Researcher: The target is the (S)-ureidoglycine aminohydrolase cupin domain-containing protein from Actinomycetes.

Target sequence: MSDLEPFAPIDALTAALAYDVVPAAQVVDGGPRTGLLELATVAGAEVGIWELTAGTARDIESDEVFVVIDGRGTLTLETDGGEQHIELSPGVVCRLTAGMTTRWVVPDRLRKVYILGAPGDAPS

Starting minibinder: ERLILSLDGQRVEVRPDEEVRFRNGARIRVTPLDPDIPGQYRLEFVAGNFLYTLYIFKDSDSAEIPDDALQYQLRRKGPRARRLFLEALRSQ

Predicted complex (target, then binder):
Amino acid sequence: MSDLEPFAPIDALTAALAYDVVPAAQVVDGGPRTGLLELATVAGAEVGIWELTAGTARDIESDEVFVVIDGRGTLTLETDGGEQHIELSPGVVCRLTAGMTTRWVVPDRLRKVYILGAPGDAPS
Amino acid sequence: ERLILSLDGQRVEVRPDEEVRFRNGARIRVTPLDPDIPGQYRLEFVAGNFLYTLYIFKDSDSAEIPDDALQYQLRRKGPRARRLFLEALRSQ
Repeated sequence: MSDLEPFAPIDALTAALAYDVVPAAQVVDGGPRTGLLELATVAGAEVGIWELTAGTARDIESDEVFVVIDGRGTLTLETDGGEQHIELSPGVVCRLTAGMTTRWVVPDRLRKVYILGAPGDAPS
Repeated sequence: ERLILSLDGQRVEVRPDEEVRFRNGARIRVTPLDPDIPGQYRLEFVAGNFLYTLYIFKDSDSAEIPDDALQYQLRRKGPRARRLFLEALRSQ
């Protein structure tokens, strides 16, 4: 029920998020939690704020573009041929596609605004 | 090998590569993400005109997917996905 009212901005850096514990099967190190605040649906795409607290978690990604707005970390893409790494800091924009197997290493916290691709069309 | 998905006290059993059809017209299908990597599944959930794709991790021999793990993945798909999934389960 988190709809961003038109022309009524929020401060993404300080917005309160709803936190869940990362499922045990996805935890690599520590006790990371994710914070989430859903903001809007725009042309079917979900826009929101996501945060990962200190720890290391693995994931399988959806279609997404994100912008890091606060904190830092390392994002690893796991492929058959090895691993690729990017450093995350405010201002980084990254595209993820569905099915990417990733690992997020966050020493303190990492907060991003995401734009998540719309749900697919139902098959016949 | 079968999986048991639970949400809000409701359960459904699904076998990989089988489709479960609910009375309300929703459907689910679960497939291994990679045949060489155990414990990672793609769950496709159809409700109305929409297809939601979730990715489920399982790191035990149990068929049970913990309720909080499914809720975690559904939460990431927007506010409607959890509601529609629960409605499907309750329609059984």

Modeller: All the structures and binding outcomes we discuss are computed predictions, not measurements.

Researcher: The first mutant is A69V. The binder's Ala69 sits in its first helix, against the target's Pro23. What does valine do?

Modeller: Computed binding goes up, and A69V enters the baseline. Val69 only grazes the target's Pro23, so the contacts don't explain the gain.

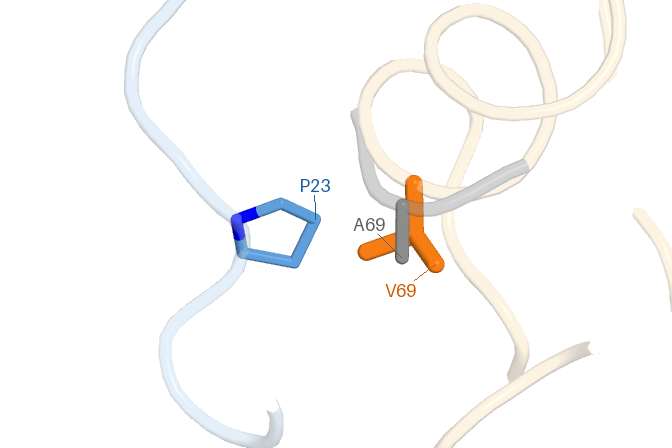
A69V beside the target's Pro23, with the old side chain in gray, the new one in orange and the target in blue. In every panel, a dashed line is a polar contact in that particular model; a bond that most other predictions lack is treated as absent in the text.

Researcher: What about N49D/L51S/F57L? The binder's loop residue Asn49 and strand residue Leu51 make backbone hydrogen bonds with the target's Ala122 and Gly120, respectively. Further along that strand, Phe57 lies against the target's Ala25, Gln26, Arg58, Asp59 and Ile60.

Modeller: It ranks worse, so the baseline stays. Asp49 loses its bond, Ser51 keeps its bond but loses the packing, and Leu57 no longer reaches the target's Ala25. A looser hold on the target's tail may be responsible, though the mutations aren't separated here.

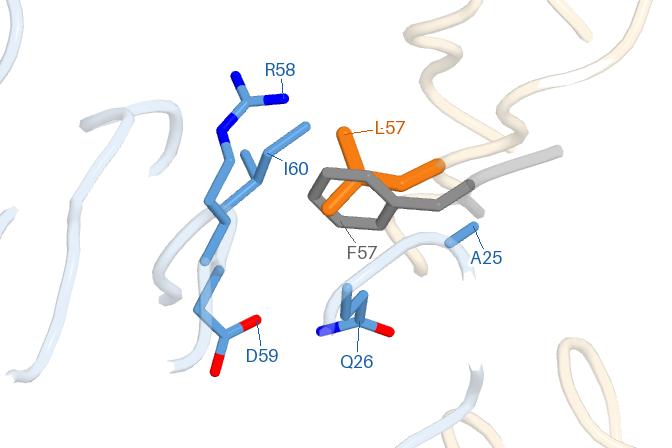
F57L with the target's Ala25, Gln26 and Arg58 to Ile60.

Researcher: And F57L/P79N? Alongside the same phenylalanine, this replaces Pro79, which touches the target's Glu38 from the binder's second helix.

Modeller: The ranking is about the same, and neither mutation is kept. Asn79 hydrogen-bonds to the target's Glu38 and touches its Met1, while Leu57 gives up the target's Ala25 and Asp59. The effects may cancel, or both may be small.

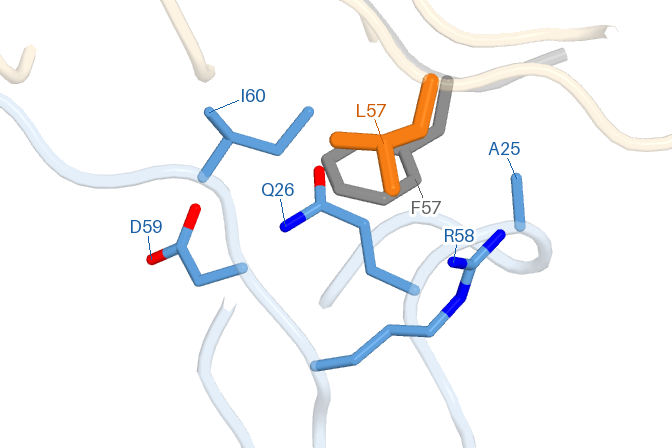
F57L near the target's Ala25, Gln26, Arg58, Asp59 and Ile60.

Researcher: How does D59E/R75L fare? The binder's loop residue Asp59 touches the target's Ala25. Its first-helix Arg75 forms a salt bridge with the target's Asp20, bonds to its Ala18 backbone and rests against its Leu36.

Modeller: This is a poorer predicted binder and is dropped. Glu59 adds contact with the target's Ala24, but Leu75 only skims the surface. Leucine offers neither charge nor side-chain hydrogen bonds, which is the likelier source of the loss.

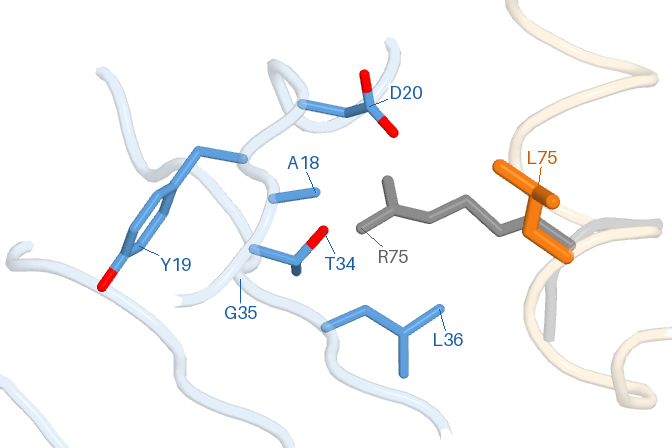
R75L with target residues including Ala18, Asp20 and Leu36.

Researcher: Take F57I alone, where the binder's ring spans the target's Ala25, Gln26 and Arg58 to Ile60.

Modeller: Computed binding holds level, and the baseline keeps Phe57. Isoleucine reaches the same target residues, suggesting that a hydrophobic side chain can serve here without being aromatic.

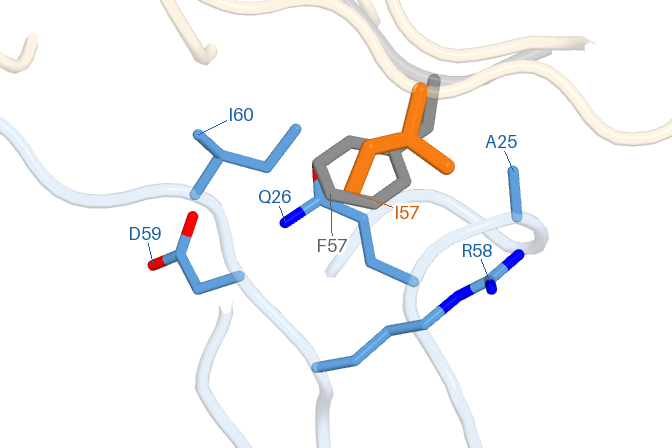
F57I beside the target's Ala25, Gln26 and Arg58 to Ile60.

Researcher: What of F50M? The binder's Phe50 sits early in that strand, against the target's Pro119.

Modeller: It ranks about equally and isn't adopted. Met50 still meets that proline, so one nonpolar side chain seems able to replace the other.

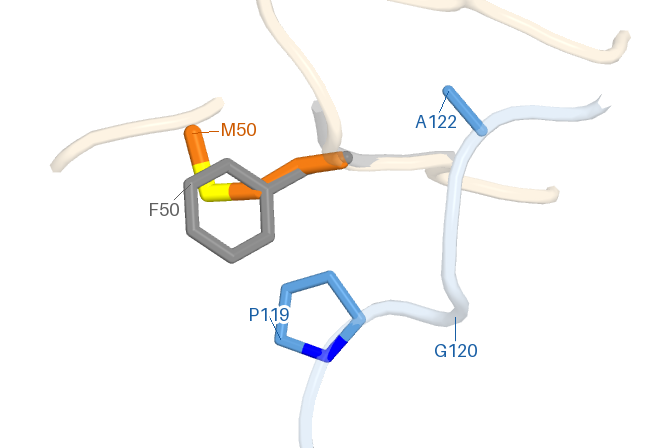
F50M with the target's Pro119, Gly120 and Ala122.

Researcher: Now F50A/Y52W/K58V. The binder's Phe50 and Tyr52 both lean on the target's Pro119, while its loop residue Lys58 brushes the target's Ala25.

Modeller: This mutant ranks higher, and all three mutations join the baseline. Ala50 and Trp52 both touch the proline, and Val58 remains peripheral. Tryptophan's broad face may suit the proline ring, with alanine making room, but this mutant alone can't assign the credit.

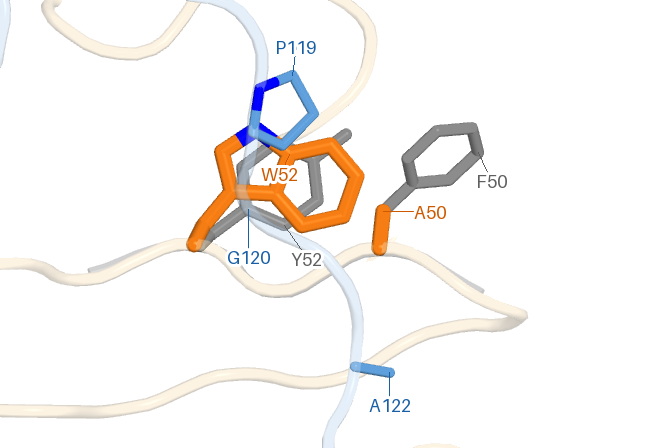
F50A/Y52W beside the target's Pro119, Gly120 and Ala122.

Researcher: What happens with Y72Q? From the binder's first helix, Tyr72 covers the target's Val22, Pro23 and Thr34.

Modeller: It is expected to reduce affinity, so tyrosine stays. Gln72 gains a hydrogen bond to the target's Val21 backbone but leaves its Val22 and Thr34, and the binder's Gln73 and Arg75 lose hydrogen bonds. The ring probably provides packing that also seats its neighbours.

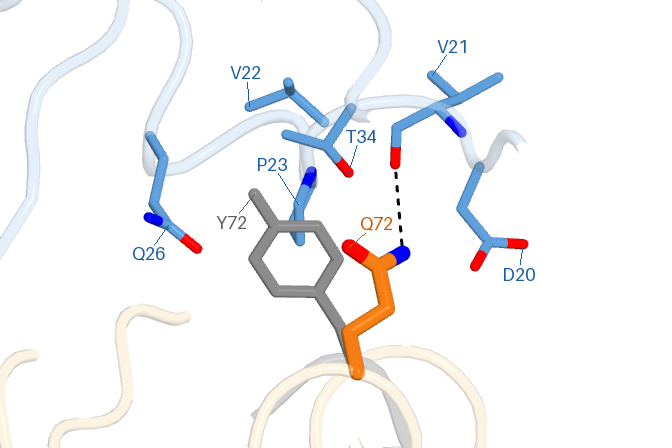
Y72Q with the target's Asp20 to Pro23, Gln26 and Thr34.

Researcher: And N49R, at the binder loop position whose backbone pairs with the target's Ala122?

Modeller: Predicted binding is essentially unchanged, and Asn49 remains. Arginine preserves the backbone bond and adds no steady contact of its own, which probably explains the indifference.

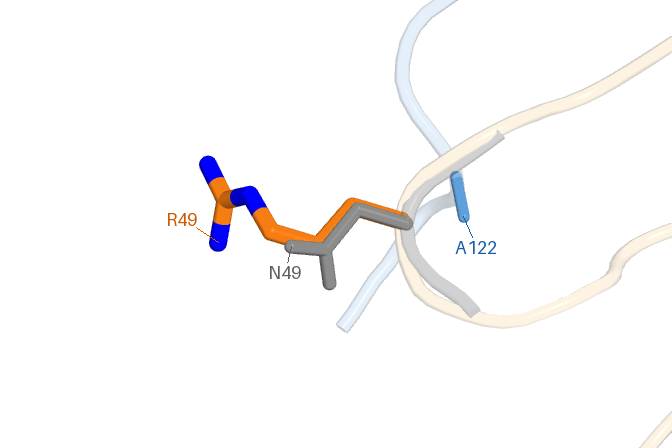
N49R next to the target's Ala122.

Researcher: Consider L51Y/Y72P. The binder's Leu51 touches and bonds to the target's Gly120, and its Tyr72 lies across the target's Val22, Pro23 and Thr34.

Modeller: Computed binding goes down sharply, and the pair is discarded. Tyr51 keeps the backbone bond and also reaches the target's Pro123, but Pro72 makes no lasting contact. Proline removes the aromatic ring and lacks the backbone NH a helix uses, making it the likelier culprit.

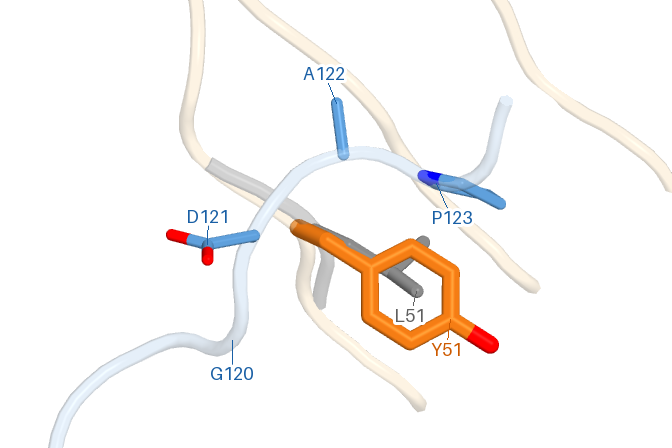
L51Y alongside the target's Gly120 to Pro123.

Researcher: How about Y55W/F57H? Both binder strand residues touch the target's Ile60. Tyr55 also meets the target's Gly99, and Phe57 its Ala25, Gln26, Arg58 and Asp59.

Modeller: That ranks far lower, leaving the baseline as it is. Trp55 keeps the same partners, while His57 loses the target's Ala25 and Asp59. Leucine loses those too without an evident penalty, so histidine's polarity or tryptophan's bulk is a more plausible cause.

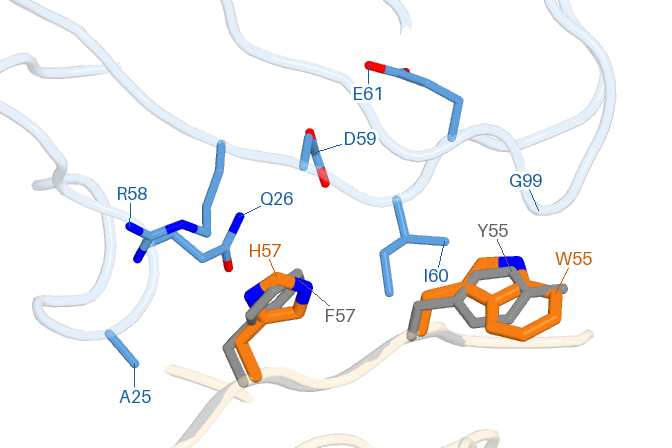
Y55W/F57H with the target's Ala25, Gln26, Arg58 to Glu61 and Gly99.

Researcher: Next is L33H/K77T. The binder's loop residue Leu33 touches the target's Ile60, and its first-helix Lys77 hydrogen-bonds to the target's Ser62.

Modeller: This is a better predicted binder and becomes the baseline. His33 touches the target's Gly99 as well as Ile60, while the binder's Gln40 and Tyr55 pick up the target's Ile60 and Glu61, respectively. Thr77 gives up the hydrogen bond and makes only glancing contact. A closer fit around the target's Ile60 may outweigh that loss, though either mutation could be responsible.

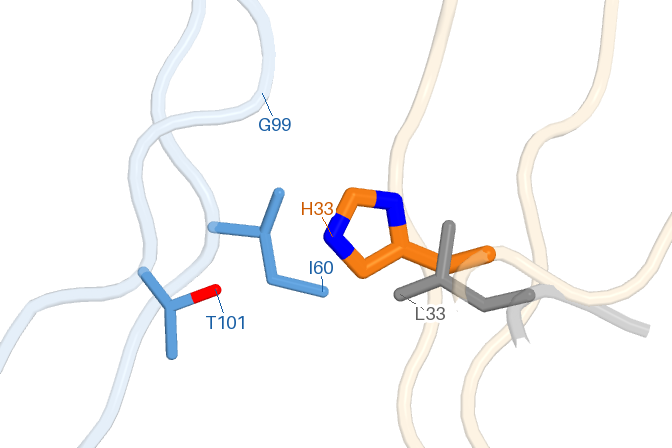
L33H near the target's Ile60, Gly99 and Thr101.

Researcher: What does L51R/V58K do? The binder's Leu51 rests on the target's Gly120, and its Val58, which reverts to lysine, grazes the target's Ala25.

Modeller: It ranks worse and isn't carried forward. Arg51 retains the backbone bond but loses the packing on that glycine, while Lys58 stays marginal. Serine at 51 loses the same packing, hinting that it matters, though the reversion may contribute.

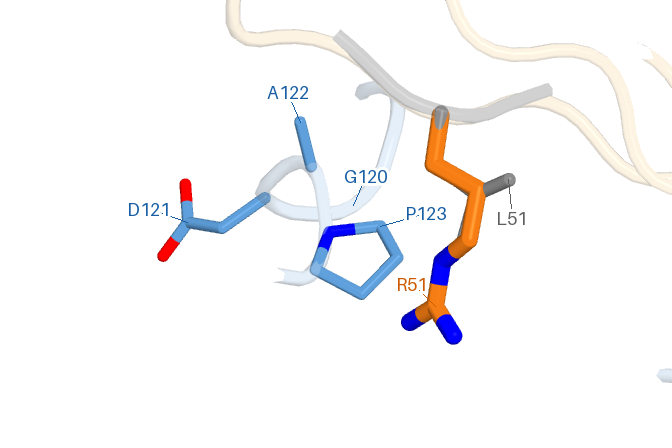
L51R beside the target's Gly120 to Pro123.

Researcher: And F57I/Q73E? The binder's Phe57 still spans the patch from the target's Ala25 to its Ile60, and the binder's helical Gln73 hydrogen-bonds to the target's Gln26.

Modeller: The ranking hardly moves, so the baseline stands. Ile57 keeps the contacts and Glu73 keeps the bond. The new negative charge lies near the target's Asp59, but any repulsion has no clear net cost.

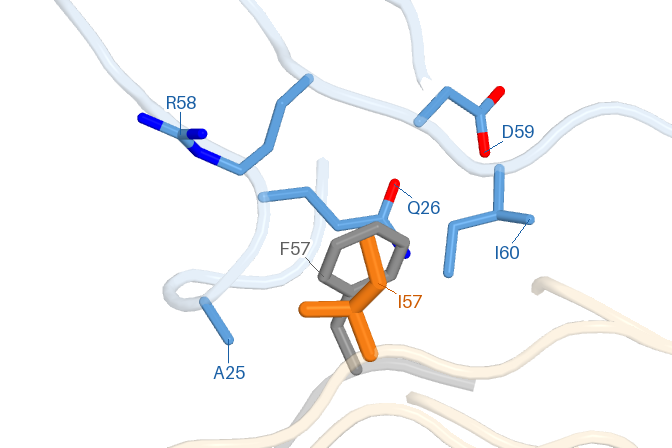
F57I among the target's Ala25, Gln26 and Arg58 to Ile60.

Researcher: Take L51Q/Y72I/T77Y. In the binder, Leu51 meets the target's Gly120, Tyr72 covers its Asp20, Val22, Pro23 and Thr34, and Thr77 skims its Glu46 and Leu116.

Modeller: Together they are expected to reduce affinity greatly, and none is kept. Tyr77 bonds to the target's Ser62, but Gln51 retains only its backbone bond and Ile72 loses the target's Val22 and Thr34. The binder's Gln73 also loses its bond. Reduced packing at 51 and 72 would fit the earlier losses.

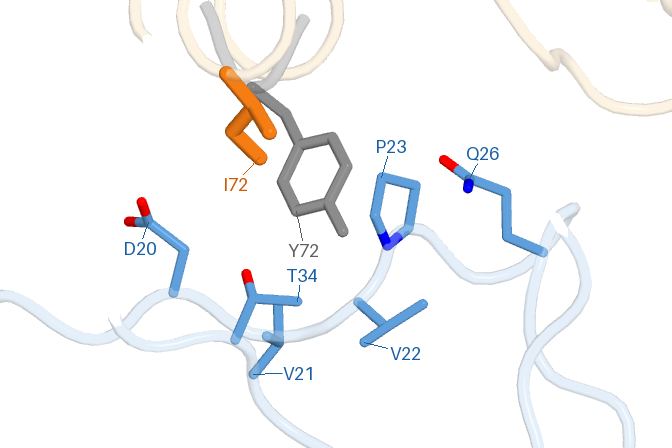
Y72I with the target's Asp20 to Pro23, Gln26 and Thr34.

Researcher: What about F57L by itself, replacing the binder's ring against the target's Ala25, Gln26 and Arg58 to Ile60?

Modeller: Computed binding stays about level, and Phe57 is retained. Leu57 holds the target's Gln26, Arg58 and Ile60, so touching its Ala25 and Asp59 appears dispensable. That also points to N49D or L51S as the trouble in N49D/L51S/F57L.

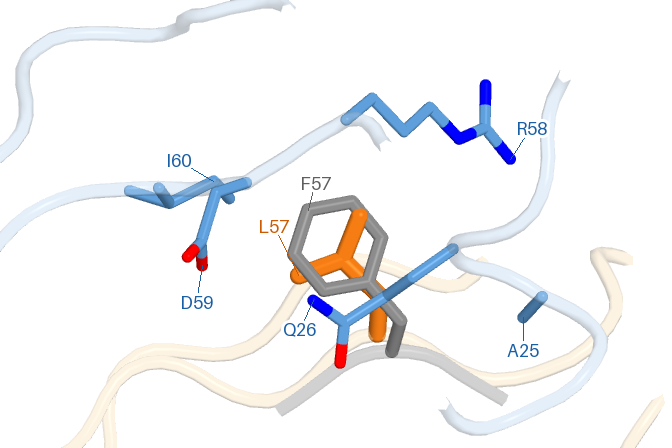
F57L beside the target's Ala25, Gln26 and Arg58 to Ile60.

Researcher: How does Y55N/V58G compare? The binder's Tyr55 lies against the target's Ile60, Glu61 and Gly99, and Val58 just reaches the target's Ala25.

Modeller: It is a far poorer predicted binder and is set aside. Asn55 touches only the target's Ile60, and Gly58 remains at the fringe. Losing the ring's broad surface probably hurts, and glycine may also loosen the binder's loop.

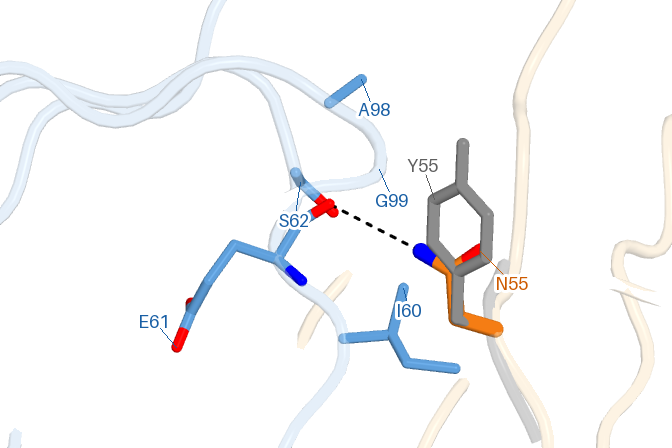
Y55N with the target's Ile60 to Ser62, Ala98 and Gly99.

Researcher: And W52Y/Q73M? The binder's Trp52 sits on the target's Pro119, and its Gln73 bonds to the target's Gln26.

Modeller: Computed binding goes down, so neither is adopted. Tyr52 still meets the proline, with a smaller ring, while Met73 loses the hydrogen bond that glutamine and glutamate both make. Either change could account for the decline.

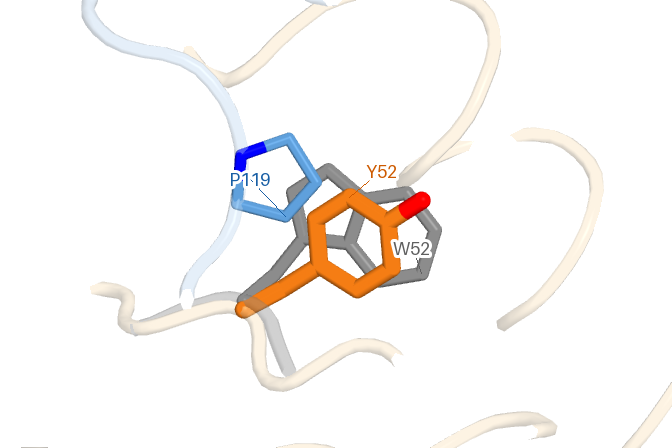
W52Y next to the target's Pro119.

Researcher: Which design is best overall?

Modeller: The baseline carrying L33H/F50A/Y52W/K58V/A69V/K77T. It ranks far better than the start, and its interface is predicted with confidence.

Final sequence: ERLILSLDGQRVEVRPDEEVRFRNGARIRVTPHDPDIPGQYRLEFVAGNALWTLYIFVDSDSAEIPDDVLQYQLRRTGPRARRLFLEALRSQ

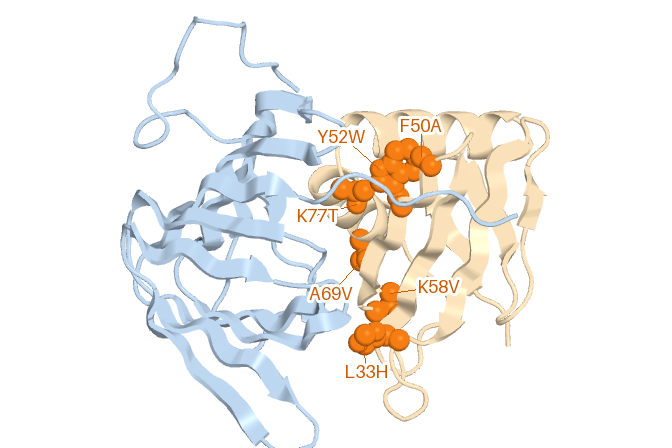
The final complex, with the target in pale blue, the binder in pale orange and side chains that differ from the start as orange spheres.

Researcher: So what does this target want from a binder?

Modeller: The predictions favor covering three areas, though much of the evidence comes from combined mutations. Along the target's tail, they favor backbone pairing from binder positions 49 and 51, with leucine at 51 for packing. Against the target's Pro119, the favored pair is a small Ala50 and a broad Trp52, accompanied by Val58 in the binder's following loop.

Around the target's Ile60, they favor tyrosine at binder position 55 and a hydrophobic residue at 57, where phenylalanine, isoleucine and leucine rank alike. The binder's His33 adds to this patch and is favored together with Thr77.

On the binder's first helix, they favor Val69, an aromatic Tyr72 over the target's Val22, Pro23 and Thr34, a hydrogen-bonding residue at 73 for the target's Gln26, and Arg75 opposite the target's Asp20. In the final model, the binder's Arg76 and Arg82 also form salt bridges with the target's Asp59 and Glu38, respectively, though no mutant probes them.

Avoid giving up the binder's Tyr72, Tyr55, Leu51 or Arg75, since every mutant that replaces one ranks lower. Be wary too of proline within the first helix and of a polar residue at 57. Gaining a hydrogen bond while losing broad packing is generally a poor trade in these predictions.